Side-chain replacements in a helical minibinder against an AIG2-like protein

The site posed a problem of mixed chemistry. Much of it was made of loops, where leucines, tyrosines and prolines lay among aspartates and arginines, so a binder had to cover nonpolar surface while accommodating charges of both signs. The target was a gamma-glutamylcyclotransferase AIG2-like domain-containing protein from Ectothiorhodospiraceae, or possibly one domain of it.

Target sequence: MGPRELFVYGTLIHGAPDPTVREAMDRYALMGPRAWVRGELLDLGPYPGAIPATRSDSRIEGRIVTLLQPKRLLPLLDDYEGATPHRPEAGLYRREVVRARPGKGPPRPVWIYWLNRVPRNAVRLPDGRWPA

Starting binder, 75 residues: MDELEELFRRALEEAEKMPAEDLIGFYFRMRGTFWEHANARAASSGDEDAAAEAKRLIAELRRFILERLAEDDDD

The binder met the target through its second and third helices. Each variant was made from the baseline, the best design up to that point, and compared with it. All structures and binding effects were computed, not measured, and may be mistaken.

L66Y replaced a leucine in binder helix 3 that rested against target G91. Judged against the baseline, the variant's predicted hold on the target was looser. The tyrosine hydrogen-bonded to the backbone of target G91 and L92, but binder R62 lost contact with L92. The larger ring may have cost more in neighbouring packing than its hydrogen bonds returned.

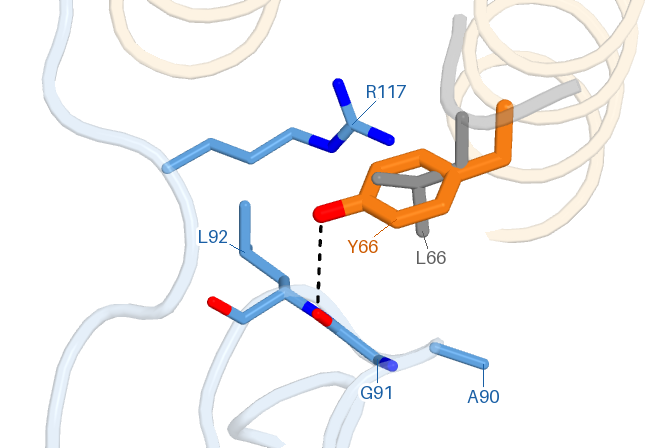
L66Y near target A90, G91, L92 and R117, with the old side chain gray, the new one orange and target residues blue. Only one of the repeated predictions is pictured each time, with dashes for its possible hydrogen bonds; the discussion ignores those that don't recur across predictions.

I24T, L66P and D73N came together. Binder I24, in helix 2, lay against target R117 and P119, while in helix 3 L66 touched target G91 and D73 formed a salt bridge with R117. This form was predicted to perform far worse than the baseline. T24 kept only P119, neither P66 nor N73 held a contact, and binder F28 lost target L92, although binder E21 gained a salt bridge to target R120. Proline may have distorted the helix, but its share could not be separated from the losses at R117.

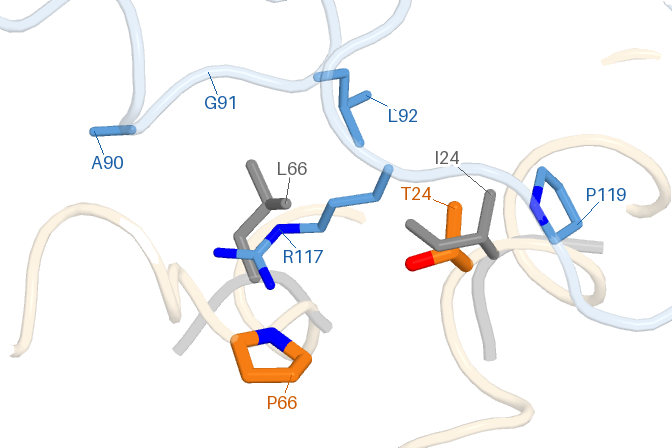
I24T and L66P with target A90, G91, L92, R117 and P119.

E21Q, N39H and L66K changed binder residues that had, respectively, touched target R120, hydrogen-bonded to the P17 backbone and rested on G91. In the model, the set appeared to compromise binding severely. Q21 and H39 preserved the old contacts, whereas K66 only grazed target T84 and A90. Loss of the leucine's nonpolar packing was a plausible cause, though not an isolated one.

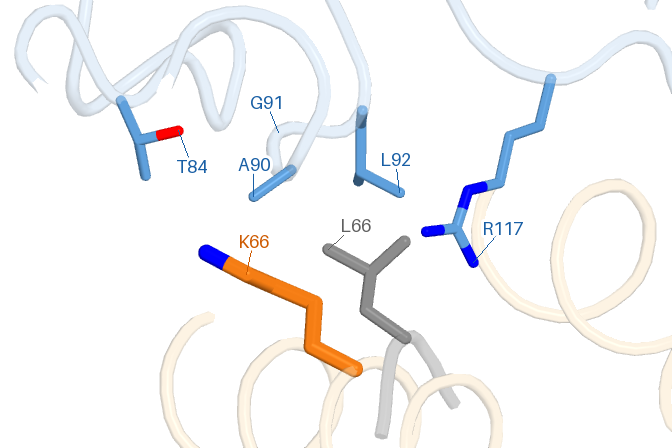
L66K with target T84, A90, G91, L92 and R117.

K55R replaced a helix 3 lysine that formed salt bridges with target D18 and D79. The predicted binding outcome, relative to the baseline, was a gain. Arginine kept the bridge to D18, gave up D79 and hydrogen-bonded to target T20. Its broad guanidinium group probably suited the neighbouring carboxylate and hydroxyl better than a single amine could. K55R entered the baseline.

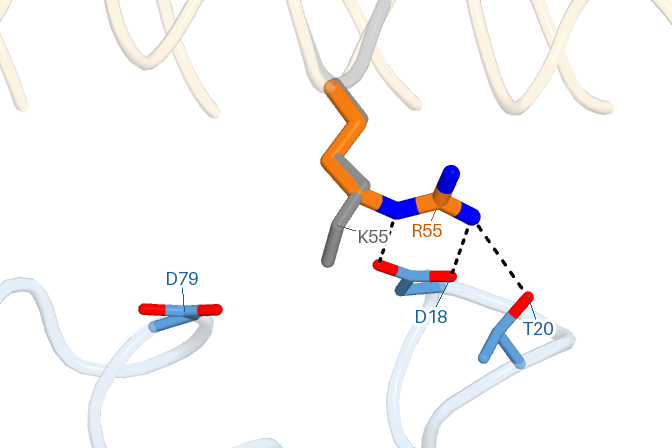
K55R with target D18, T20 and D79.

L7I, D22Q and R31K were combined. Binder L7, in helix 1, had no lasting target contact. In helix 2, D22 paired with target R120, and R31 lay against target Y47 and Y80 and hydrogen-bonded to the Y80 backbone. The change was computed to be roughly affinity-neutral and was not kept. Q22 lost the salt bridge, while K31 retained Y47 and the backbone bond, suggesting that the D22 bridge contributed little.

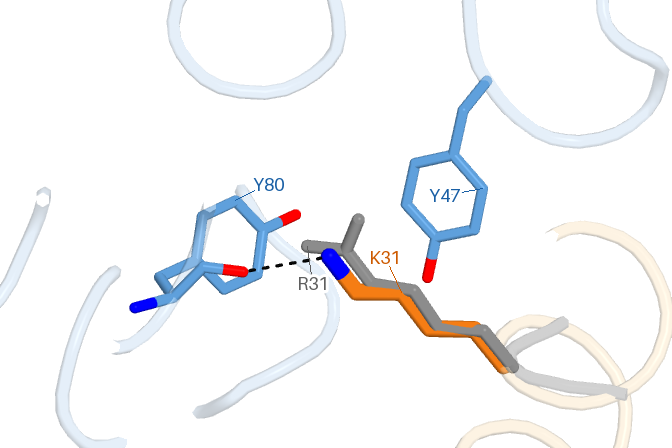
R31K with target Y47 and Y80.

R55E reversed the charge of the binder arginine that engaged target D18 and T20. The modelled grip on the target was far looser than the baseline's. The glutamate sat close to the negative D18, and a new hydrogen bond from binder R62 to the target D79 backbone did not compensate. Repulsion in place of a salt bridge was the likely reason.

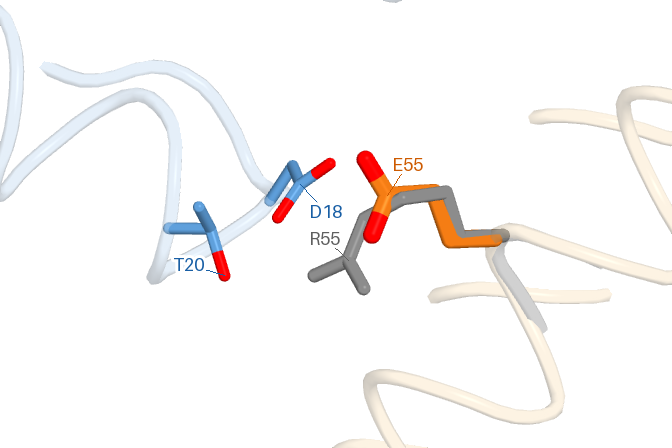
R55E with target D18 and T20.

R31M, G32A and L69V were made together. Binder R31 contacted target Y47 and Y80, G32 only brushed target P46 and Y47, and L69, in helix 3, leaned on target R117. This form was predicted to outperform the baseline. M31 kept Y47 but released Y80, A32 settled against P46 and Y47, and V69 still met R117. The alanine methyl may have filled a gap and steadied the helix, and methionine may have suited the aromatic surface, but no single replacement could be credited. All three were carried forward.

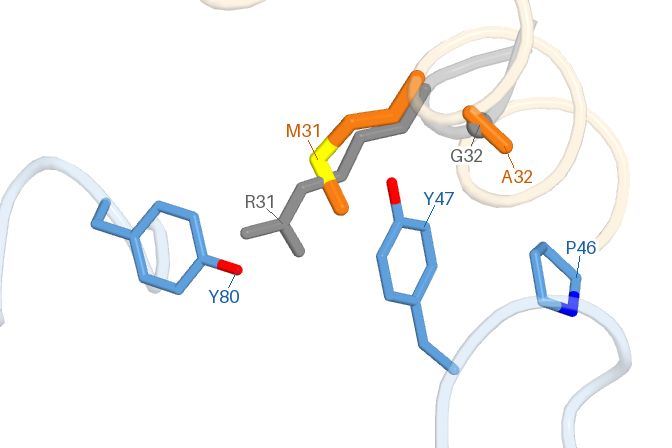
R31M and G32A with target P46, Y47 and Y80.

Y27L and E60R replaced a helix 2 tyrosine lying on target L92 and a helix 3 glutamate with no stable target contact. By the calculation, the pair appeared to boost binding. L27 stayed on L92 and binder M31 now reached it too, although binder A32 lost target Y47. R60 found no partner. The smaller leucine perhaps let the helix fit more closely around L92, though an indirect effect of R60 remained possible. Both joined the baseline.

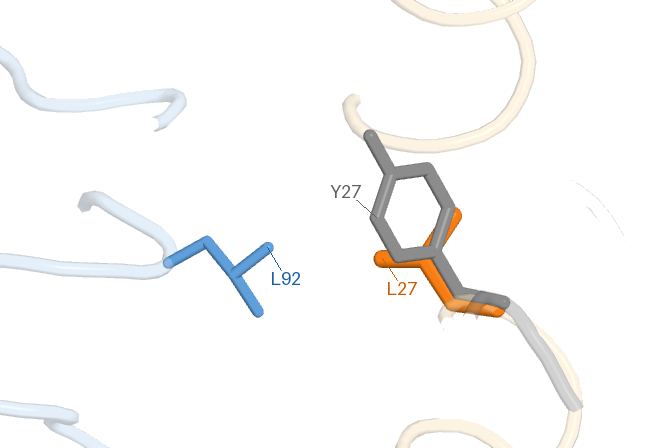
Y27L with target L92.

L7I and L12M in helix 1, with S44E in helix 2, altered binder residues that did not engage the target. Set beside the baseline, the computed outcome was a wash. The new side chains made no lasting contacts either, which probably explained the result, and the baseline stood.

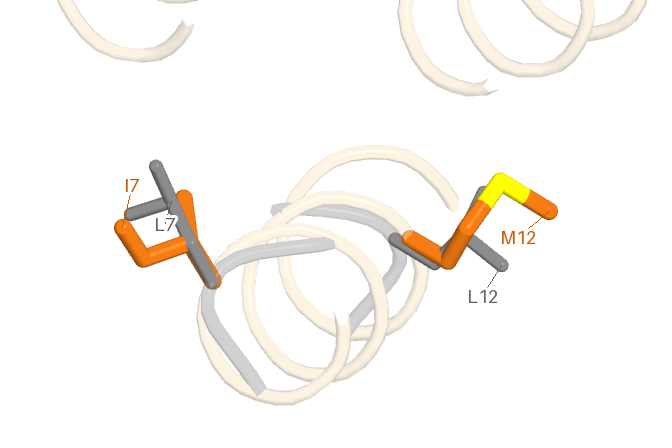
L7I and L12M, with no target residue near enough to draw.

H37E replaced another helix 2 residue without a target partner. The variant was modelled as about affinity-neutral and was set aside. The glutamate also stayed clear of the target, so its charge presumably mattered little there.

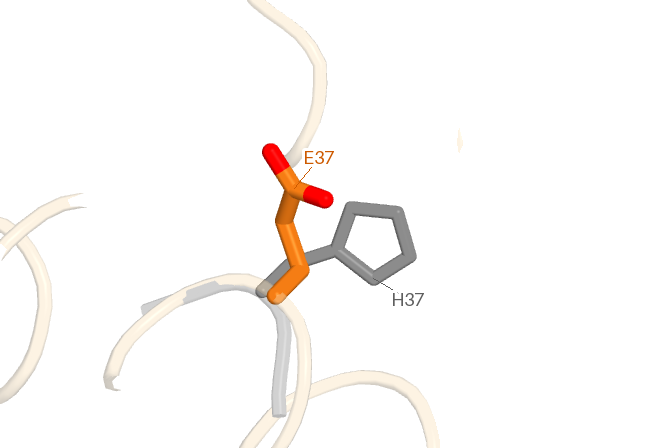
H37E, with no target residue within drawing range.

A51P replaced a helix 3 alanine that sat against target P19. The predicted hold was far looser than that of the baseline. The binder adopted a different pose, in which P51 had no persistent target contact. Proline lacks a backbone amide hydrogen and can alter a helix, but one result could not establish that it must do so here.

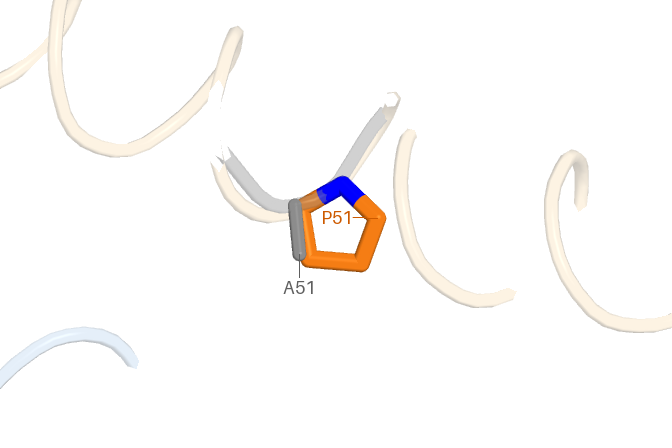
A51P, with the old binder laid onto the new pose and no target residue near enough to draw.

A51P was then paired with E21D, altering the binder residues that touched target P19 and R120, respectively. This form was predicted to perform on a par with the baseline and was not adopted. P51 now rested on P19, and D21 added a salt bridge to R120. Proline could therefore be accommodated in the model. The new bridge may have helped preserve the pose, but the contacts did not fully explain so large a difference.

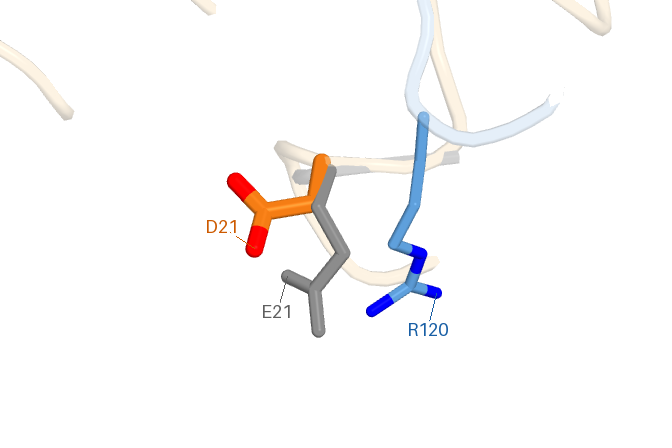
E21D with target R120.

F28W, N39W and L66Y enlarged three binder side chains. F28 had nestled among target L44, Y47, L92, Y93 and L115, N39 had bonded to the target P17 backbone, and L66 had touched target G91 and L92. In the prediction, the combination appeared to compromise binding badly. No reliable arrangement of the complex emerged, so new contacts could not be assigned. Crowding was a reasonable guess, and L66Y had already been unfavourable alone.

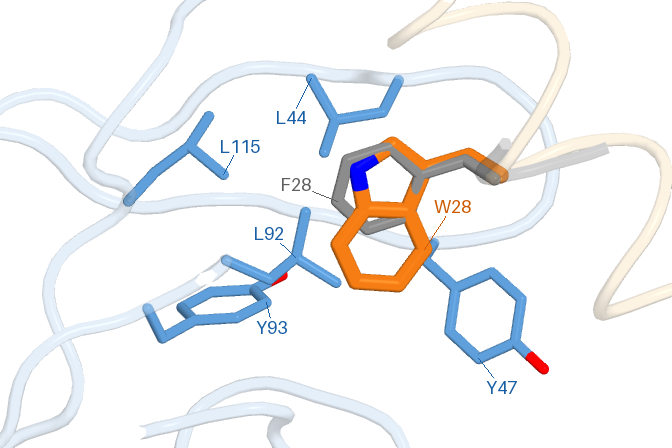
F28W with target L44, Y47, L92, Y93 and L115.

R29P and W35A both fell in binder helix 2, where R29 skimmed target P46 and W35 covered target P17, D18 and P19. The expected binding outcome was a large loss against the baseline. The binder could not be placed with confidence. A proline within the helix, removal of the broad indole ring, or both could have been responsible.

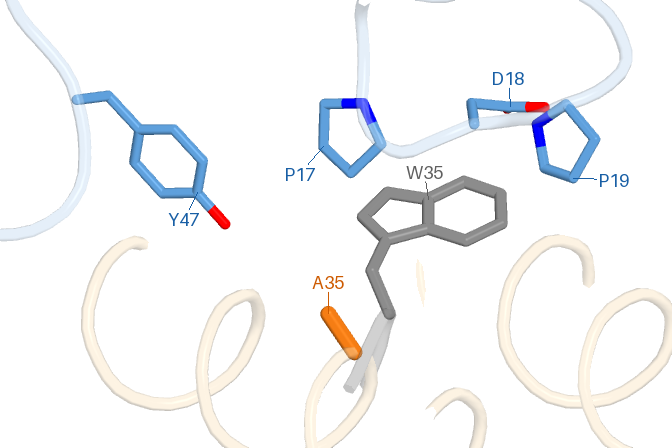
W35A with target P17, D18, P19 and Y47.

E21D, F28H and V69A changed the binder residues that met target R120, the nonpolar cluster around Y47 and L92, and R117, respectively. The variant was computed to be about affinity-neutral, leaving the baseline in place. D21 and A69 kept their partners. H28 still touched target L44, Y47 and L92, lost L115 and hydrogen-bonded to Y93. That bond may have offset the reduced packing of the smaller ring.

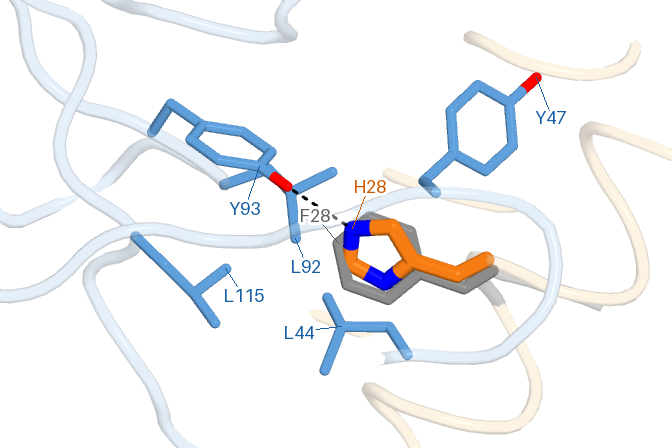
F28H with target L44, Y47, L92, Y93 and L115.

A38G in helix 2 and A59R in helix 3 replaced alanines with no regular target contact. The modelled hold was neither firmer nor looser than the baseline's, and neither was kept. Binder R59 and R62 both gained salt bridges to target D79. Such bridges may be worth little when exposed to water, or glycine may have cancelled their benefit by loosening its helix.

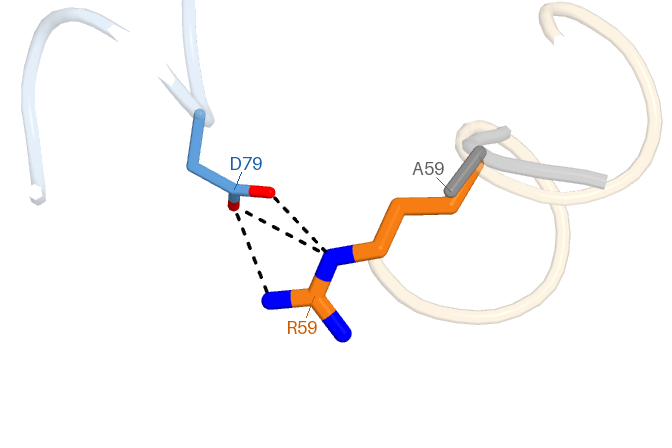
A59R with target D79.

R29V and W35I replaced the binder arginine that grazed target P46 and the tryptophan spanning target P17 to P19. This form was predicted to perform worse than the baseline. V29 remained marginal, and I35 reached P17 and D18 but not P19. Added packing of binder A32 against target Y47, and of binder R55 against target T20, did not make up the difference. Isoleucine probably covered too little surface, though two beta-branched residues could also have weakened the helix.

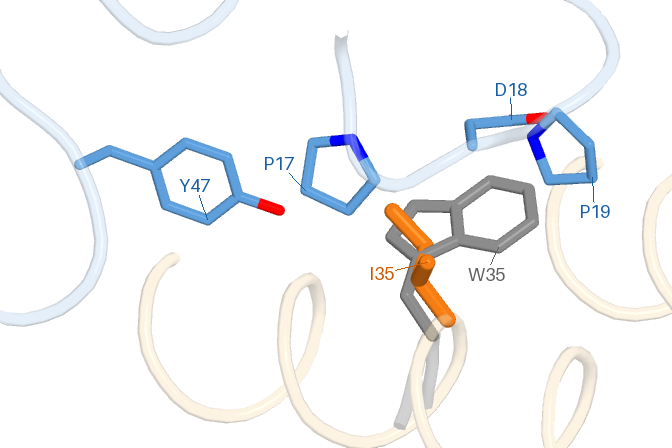
W35I with target P17, D18, P19 and Y47.

L27W replaced the binder leucine lying against target L92. In the model, it appeared to compromise binding greatly. Tryptophan still touched L92 and binder A32 regained target Y47, but binder M31 lost L92. M31 had also lacked that contact when position 27 was tyrosine, which suggested that large rings there hindered close packing.

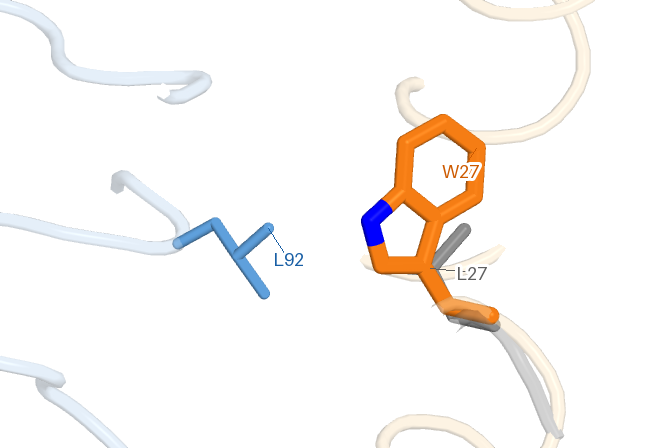
L27W with target L92.

E21D and D22Q changed adjacent helix 2 residues, of which E21 touched target R120 and D22 formed a salt bridge with it. The predicted outcome relative to the baseline was a wash, and the pair was not retained. Q22 lost its contact while D21 took up the bridge, so an acid at either position seemed able to serve R120.

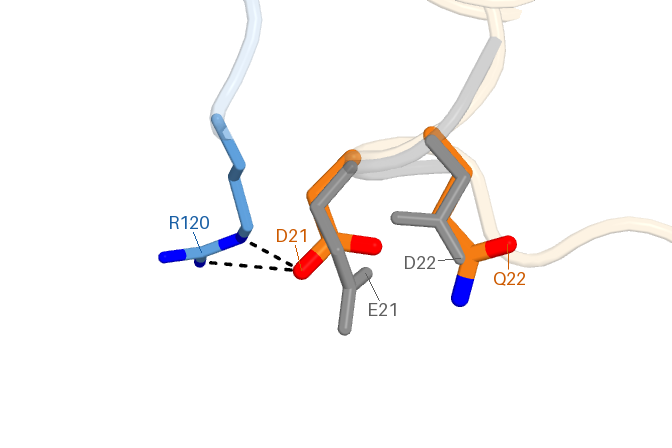
E21D and D22Q with target R120.

The best design overall carried Y27L, R31M, G32A, K55R, E60R and L69V. It was predicted to bind far better than the starting binder, and its interface was modelled with confidence.

Final sequence: MDELEELFRRALEEAEKMPAEDLIGFLFRMMATFWEHANARAASSGDEDAAAEARRLIARLRRFILERVAEDDDD

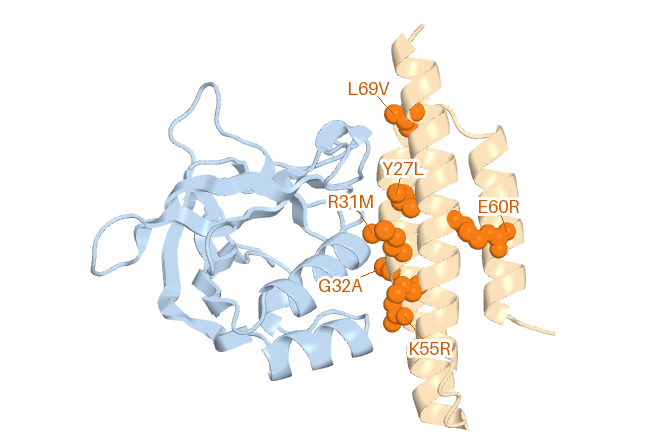
The whole final complex, with the target pale blue, the binder pale orange and side chains that differ from the start as orange spheres.

Taken together, the predictions favoured a closely fitted nonpolar face on binder helix 2. F28 occupied the cluster of target L44, Y47, L92, Y93 and L115, with histidine tolerated in one combination. Around it, L27 met target L92, M31 met Y47 and L92, and A32 met P46, although these replacements had arrived in groups. The broad ring of binder W35 covered target P17 to P19, beside the backbone hydrogen bond from N39. On helix 3, the clearest preferences were arginine at position 55, facing target D18 and T20, and leucine at 66, against target G91 and L92. Binder I24, V69 and D73 flanked target R117, though none was tested alone.

The predictions disfavoured an acid at binder position 55, tryptophan at 27 and tyrosine at 66, and both variants that removed W35 fared worse. Helical prolines were risky, being tolerated only at position 51 alongside E21D. Variants that rearranged salt bridges at target R120 or added them at D79 brought no predicted gain. What this target appeared to want was snug nonpolar packing around its Y47 and L92, broad cover over P17 to P19, and an arginine beside D18.